The target was DNA polymerase III subunit psi from Ferrimonas balearica.

Target sequence: MTTLTPRQQAALEQMGIRPVALRRPKVPLALIHPADMALEQTQLARDLLLLLEQSLEQCPVAHSENEMPAHRYWVMGTPRPGSATHLFTPRLDKPLSVDDKRRIWRSLQRWL

Starting nanobody, numbered sequentially along the chain: QVQLVESGGGVVQPGRSLRLSCAASGFGSEDDLEGWYRQAPGKQRELVAYIQYDSSIIRYADSVKGRFTISRDNSKNTMYLQMNSLKPEDTAVYYCARLDFLLLDKMYWGQGTQVTVSS

Modelled complex:
């Protein structure tokens, strides 16, 4: 990642060159989970990623969406209705109720 | 308890066809998602195709589109993968898998069947 120093920016402006803000590339899928969740030890999460044609190595992990620009987000620990860009599930490292499973399944089918 | 048994693997020449079968035992749900994955030596397991039991969703990996066809015979509780125009790159152990809707705890796997494409 190339970051211009203030002196470099001033030199470019003096030559009539306006710096264009560097944009971080968006990743296909980012994983947002609680800090105390051991994501790598969560078999269901690993298997669902495999179904989504992703792996833990391919997906950056963050604790908020603001930290990672992505095309889609899987947010664990805050169950609510999903969308084309957001999959919301409870944390998967704890037992799931029948209602949790139904919500996960409906949300997942939207992305399949 | 979900048990899956693959069959139909073998050694074939490039350009030929094979048909894999995955027989399931035990009770399943019509909402289950079933599929084929493959793993070549030294590589990670990758999706080949999946099918939802109610036939609403069928998906293929880009590398097999137009050559492979996934299907089900629900009366036999059996899933199939028709593999046409086989290439050496298709050489792998093929696994059938099921994500059981009622359990939703992990994906269940068969033991695998070897497919080798070579002259």
């Amino acid at each position: 990642m190339t970051t211009l120093t203030p002196r470099q920016q001033a030199a470019l402006e003096q030559m009539g060159i306006r710096p264009v803000a560097l944009r971080r590339p968006k990743v296909p899928l980012a994983l947002i989970h609680p800090a105390d969740m051991a994501l790598e030890q969560t078999q269901l999460a690993r298997d669902l990623l495999l179904l989504l044609e992703q792996s833990l190595e391919q997906c950056p992990v963050a604790h908020s969406e603001n930290e990672m620009p992505a095309h889609r987000y899987w947010v664990m620990g805050t169950p609510r209705p999903g969308s084309a860009t957001h999959l919301f599930t409870p944390r998967l490292d704890k037992p799931l109720s029948v209602d949790d499973k139904r919500r996960i399944w409906r949300s997942l089918q939207r992305w399949l | 308890q979900v048990q899956l048994v693959e069959s139909g693997g073998g050694v074939v020449q490039p350009g030929r066809s094979l048909r894999l079968s995955c027989a399931a035992s035990g009770f399943g749900s019509e909402d289950d998602l079933e599929g084929w994955y493959r793993q070549a030596p030294g590589k990670q397991r990758e999706l080949v195709a999946y099918i939802q039991y109610d036939s609403s969703i069928i998906r293929y990996a880009d590398s097999v589109k137009g050559r492979f066809t996934i299907s089900r015979d629900n009366s036999k509780n059996t899933m199939y993968l028709q593999m046409n125009s086989l290439k050496p790159e298709d050489t792998a152990v093929y696994y059938c898998a099921r994500l059981d809707f009622l359990l939703l705890d992990k994906m269940y796997w068969g033991q695998g069947t070897q497919v080798t494409v070579s002259s």

All structures and changes in binding described here were computed, not measured.

With F101E in the binder's CDR3, binding was predicted to be far poorer than in the starting design, which remained the parent. Phe101 had rested against the target's Trp105, whereas the mutant could not be placed reliably. A carboxylate was probably a poor replacement for a ring lying against an indole.

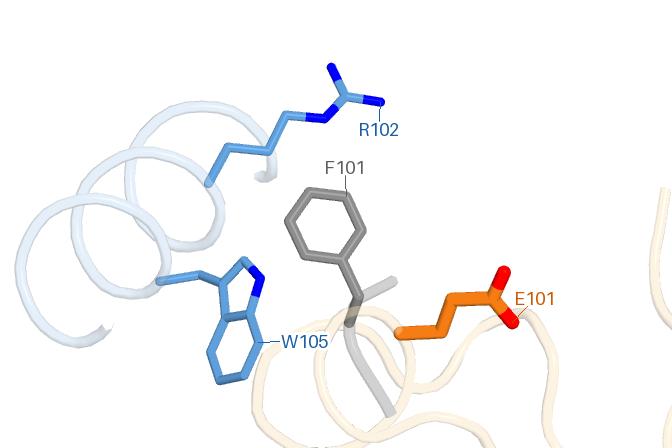
F101E is shown with the old side chain in gray, the new one in orange, and target Arg102 and Trp105 in blue. Throughout, dashed lines are the polar contacts of just the one model drawn; a bond that most other predictions lack is treated as absent in the text.

Q52D, in CDR2, was expected to weaken binding severely. Gln52 had only grazed the target's Trp105 and Gln109, yet with aspartate no convincing complex emerged. With so little contact to lose, the likelier cause was the negative charge introduced near the tryptophan.

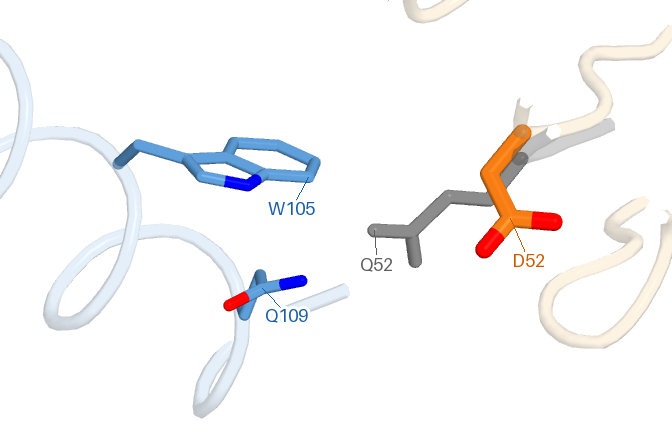
Q52D is shown beside target Trp105 and Gln109.

Per the model, Y50A in CDR2 probably impaired recognition of the target greatly. The binder's Tyr50 had lain against target Leu51, and the alanine mutant had no dependable binding mode. A methyl group presumably could not cover the nonpolar surface that the ring had covered.

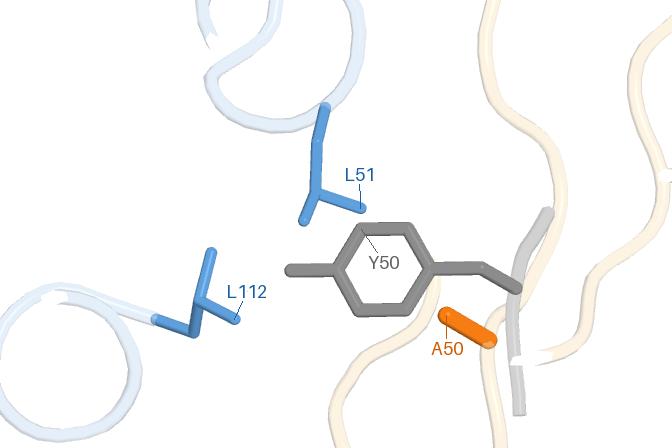
Y50A is shown with target Leu51 and Leu112.

Honestly, the L104N mutant looked like a large step backward in predicted binding. Leu104 in CDR3 had nestled among the target's Leu44, Lys101, Ile104 and Trp105, and with asparagine the binder's placement became uncertain. The two side chains are similar in size, which suggested that the fault lay in putting a polar amide into mostly hydrophobic surroundings.

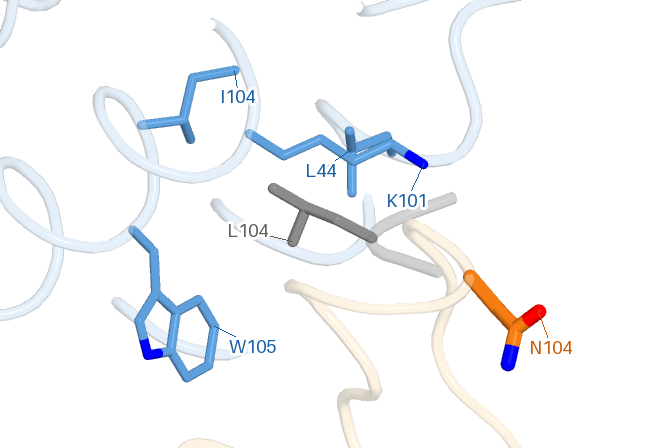
L104N is overlaid on the parent's pose, among target Leu44, Lys101, Ile104 and Trp105.

What was modeled next was L99M in CDR3, and it appeared to enhance binding. Leu99 had touched the target's Trp105, whereas Met99 lay against Leu44, Asp47, Leu48 and Leu51 on a target helix. The binder's framework Tyr37 also gained a hydrogen bond to the backbone of target Leu50. Methionine's longer, unbranched chain probably reached a surface that leucine could not. This mutant became the parent.

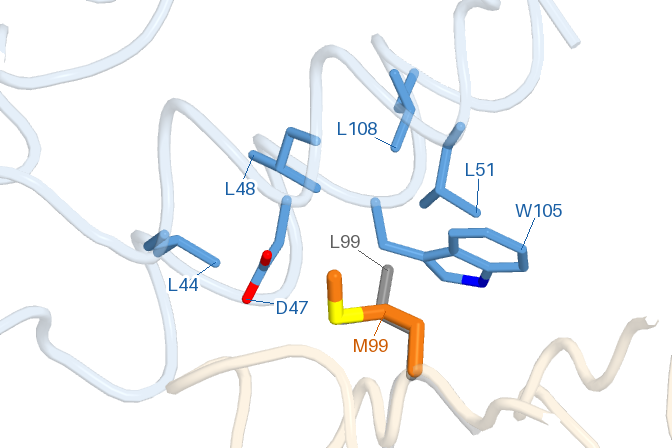
L99M is shown with target Leu44, Asp47, Leu48, Leu51, Trp105 and Leu108.

With L103Y in CDR3, computed binding was poorer than the new parent's. Both leucine and tyrosine made a hydrogen bond through their backbone to the target's Lys101, so the local contacts did not explain the decline. Elsewhere, the bond from binder Tyr37 to target Leu50 disappeared, which may have contributed.

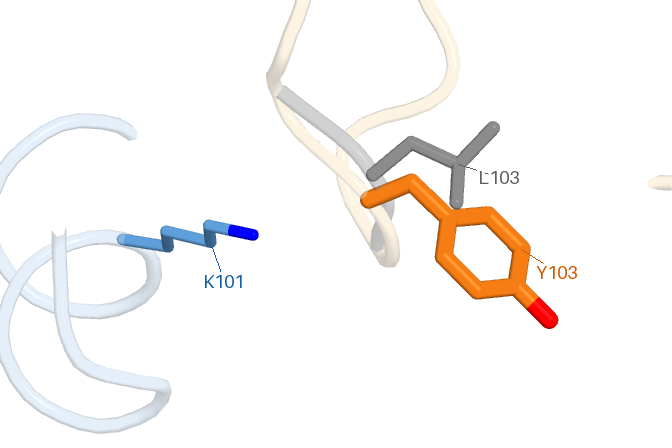
L103Y is shown next to target Lys101.

L104P was expected to weaken binding sharply. In the parent, Leu104 sat against the target's Leu44, Lys101 and Ile104, while the proline mutant gave no trustworthy arrangement of the two chains. Proline has less reach than leucine and restricts the backbone, and either property could have spoiled the fit of CDR3.

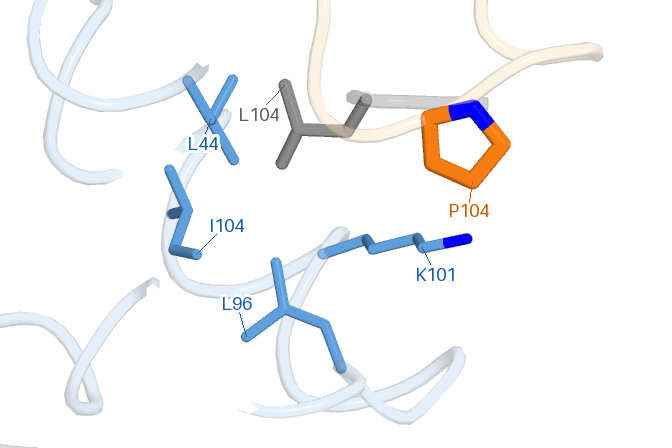
L104P is overlaid on the parent's pose, with target Leu44, Leu96, Lys101 and Ile104.

According to the model, R59Y in CDR2 probably did major harm to recognition. The parent's Arg59 formed a salt bridge with Glu53 in a target loop, and the mutant could not be positioned with confidence. A neutral, rigid ring was plausibly ill suited to a place where a flexible cation had met an acid.

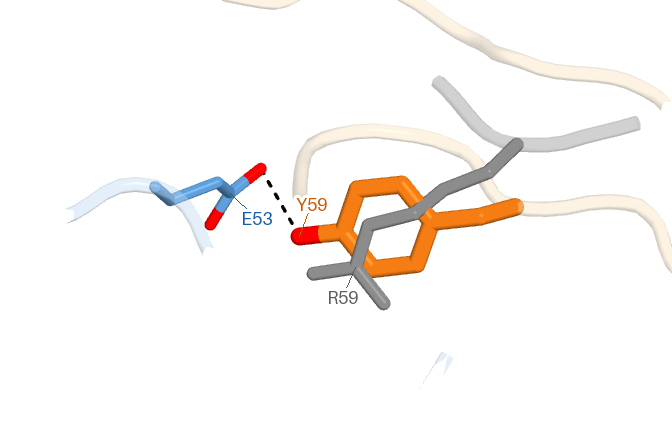
R59Y is shown beside target Glu53.

The Y50V mutant looked, frankly, like a major setback in the prediction. In this parent the binder's Tyr50 leaned on target Leu112, and with valine the complex was poorly defined. Valine fared badly as alanine had, suggesting that a small nonpolar side chain could not stand in for the large ring.

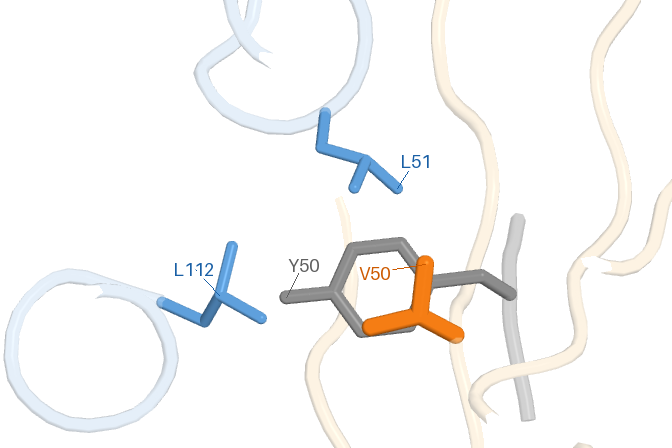
Y50V is shown with target Leu51 and Leu112.

The substitution modeled in this case was F101R, and it appeared to impair binding heavily. Phe101 had been in contact with the target's Trp105 and Leu108, but no reliable pose was found for the mutant. Since both charges had now done poorly here, the position seemed to need a hydrophobic side chain.

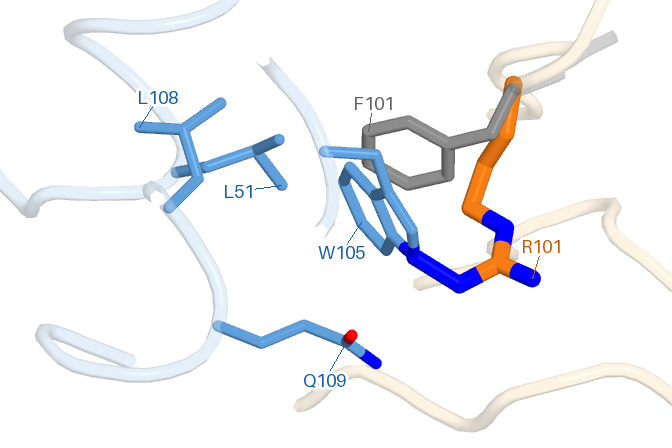
F101R is shown among target Leu51, Trp105, Leu108 and Gln109.

With S29T in CDR1, binding was predicted to be comparable. Neither serine nor threonine kept a consistent contact with the target. Elsewhere, binder Gln52 met target Trp105 and binder Ile57 met target Leu112, but these additions brought no clear benefit, and Ser29 was kept.

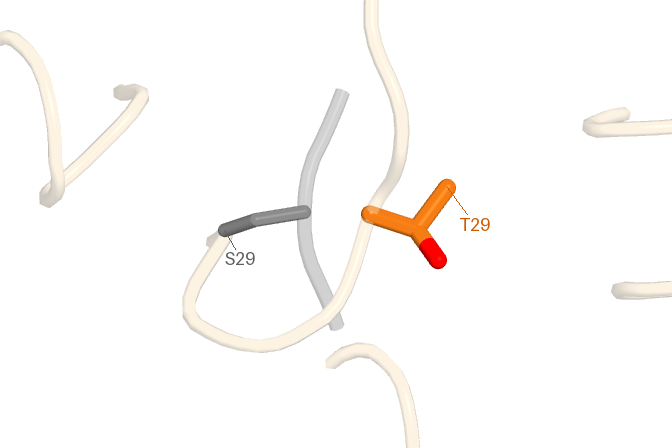
S29T is shown with no target residue near enough to draw.

L104W was expected to reduce binding drastically. Leucine had fitted against the target's Leu44, Lys101 and Ile104, whereas tryptophan left the binder without a credible placement. The indole was probably too bulky, which, taken with the asparagine and proline mutants, pointed to a site selective for shape as well as hydrophobicity.

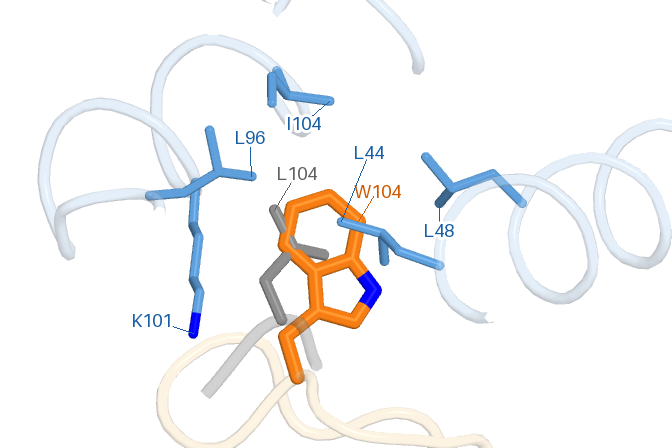
L104W is shown among target Leu44, Leu48, Leu96, Lys101 and Ile104.

Per the model, D32L in CDR1 probably enhanced recognition of the target. Neither residue made lasting contact with it, so the effect seemed indirect. The binder's Gln52 gained contact with target Trp105, and its Phe101 with target Leu48 and Leu51. Replacing a charge near a hydrophobic interface may have helped the neighboring loops settle. The mutant, carrying L99M and D32L, became the parent.

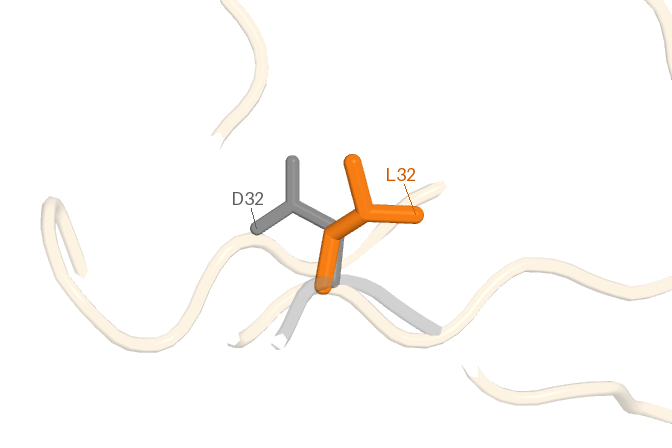
D32L is shown with no target residue within drawing range.

Tried again on this parent, L104P honestly looked like a large step backward in modeled binding. Leu104 had engaged the target's Leu44, Leu96, Lys101 and Ile104, while proline only brushed Lys101. That lysine gained a contact with binder Phe101 and a salt bridge with binder Asp105. However, the binder's Asp31, Tyr37 and Met99 lost their respective interactions with target Trp105, Leu50 and Asp47. The new ion pair apparently could not make up for these losses and the vacated hydrophobic site.

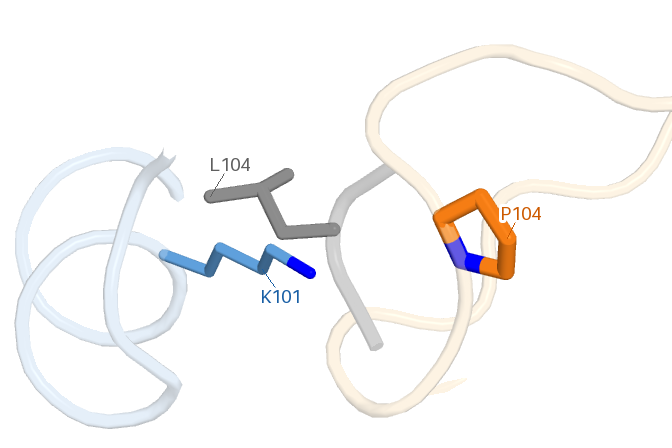
L104P is shown near target Lys101, with the parent overlaid on the mutant's pose.

When L103F was modeled, it appeared to leave binding about the same. Leu103's backbone hydrogen bond to target Lys101 gave way to a glancing contact, while binder Met99 lost touch with target Leu51 and binder Leu104 with target Leu96. The contacts did not explain why these losses cost so little. Tyrosine's poorer showing may have reflected its hydroxyl, although that mutant had a different parent. Leu103 stayed.

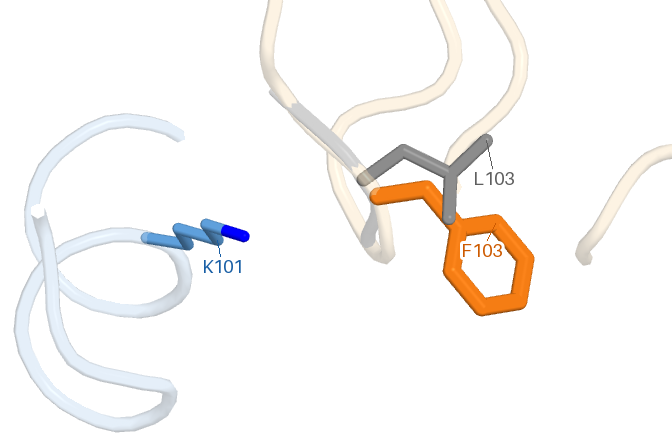
L103F is shown next to target Lys101.

With Q52N, binding was predicted to be better. Gln52 had rested on the target's Trp105, whereas the shorter Asn52 made no persistent contact. Binder Phe101 also parted from target Leu51, and binder Met107 from target Leu50, so the contacts did not account for the gain. Asparagine is close to aspartate in size, which supported charge as the trouble with Q52D in the starting design. Q52N was carried into the parent.

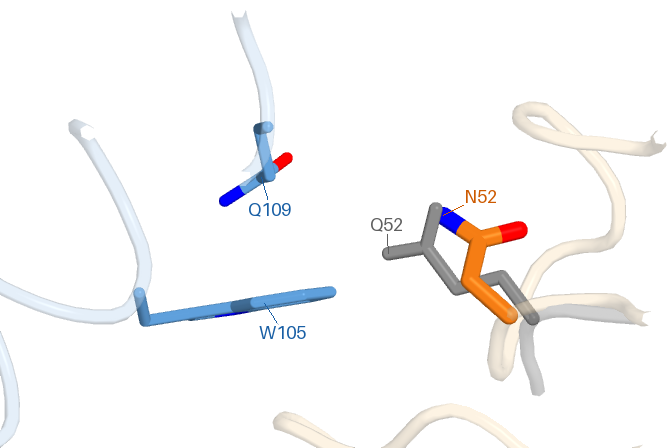
Q52N is shown beside target Trp105 and Gln109.

R59K was expected to leave binding essentially as it was. In this parent Arg59 only skimmed the target's Glu53 and Trp111, while Lys59 formed a salt bridge with Glu53. Set against the tyrosine mutant, this suggested that either flexible, positive side chain would serve. Arg59 was retained.

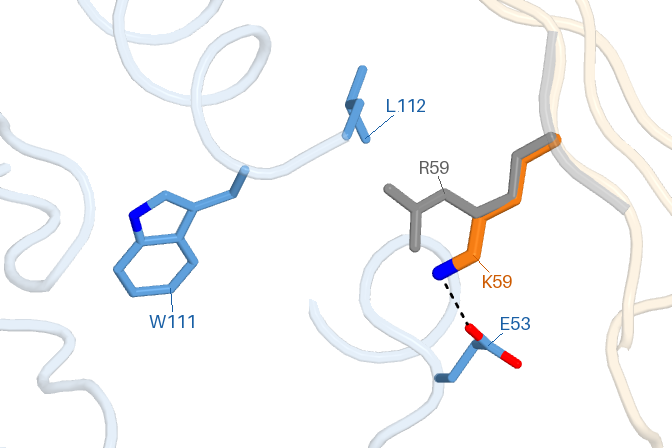
R59K is shown with target Glu53, Trp111 and Leu112.

The best design overall combined D32L, Q52N and L99M. It was predicted to bind far better than the starting nanobody, and its interface was modeled with confidence.

Final sequence: QVQLVESGGGVVQPGRSLRLSCAASGFGSEDLLEGWYRQAPGKQRELVAYINYDSSIIRYADSVKGRFTISRDNSKNTMYLQMNSLKPEDTAVYYCARMDFLLLDKMYWGQGTQVTVSS

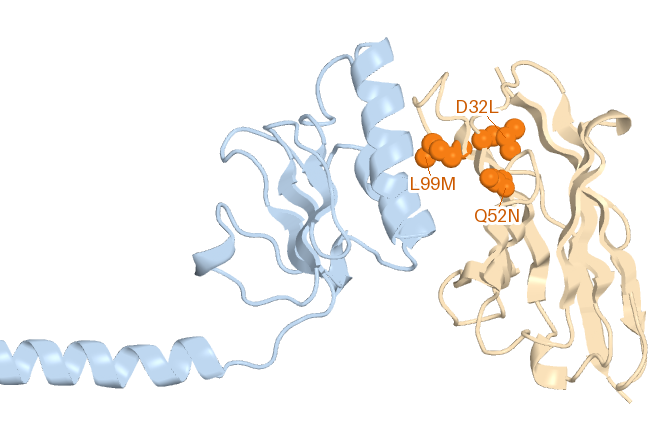
The whole final complex is shown with the target in pale blue, the binder in pale orange, and the side chains that differ from the start as orange spheres.

The predictions favored a binder that covered the target's hydrophobic helical surface, around Leu44, Leu48, Leu51, Ile104, Trp105 and Leu108, with well-fitted nonpolar side chains. CDR3 carried much of this, with a flexible methionine at 99, a phenylalanine ring at 101 and leucine at 104. In CDR2, the preference was for tyrosine at 50 against target Leu112, a small neutral amide at 52, and arginine or lysine at 59 near target Glu53. In CDR1, leucine was preferred to aspartate at 32 despite having no steady contact.

The binder's Asp31, Leu33, Leu47, Ile57 and Trp109 added packing, and its Tyr37 and Met107 made hydrogen bonds involving backbone atoms with target Leu50 and Asp47, respectively. None of these was varied, so their requirements remained untested. Binder position 29 tolerated threonine, and 103 tolerated phenylalanine but did worse with tyrosine. The predictions most strongly disfavored either charge at 101, an acid at 52, small side chains at 50, tyrosine at 59, and a polar residue, proline or an oversized ring at 104.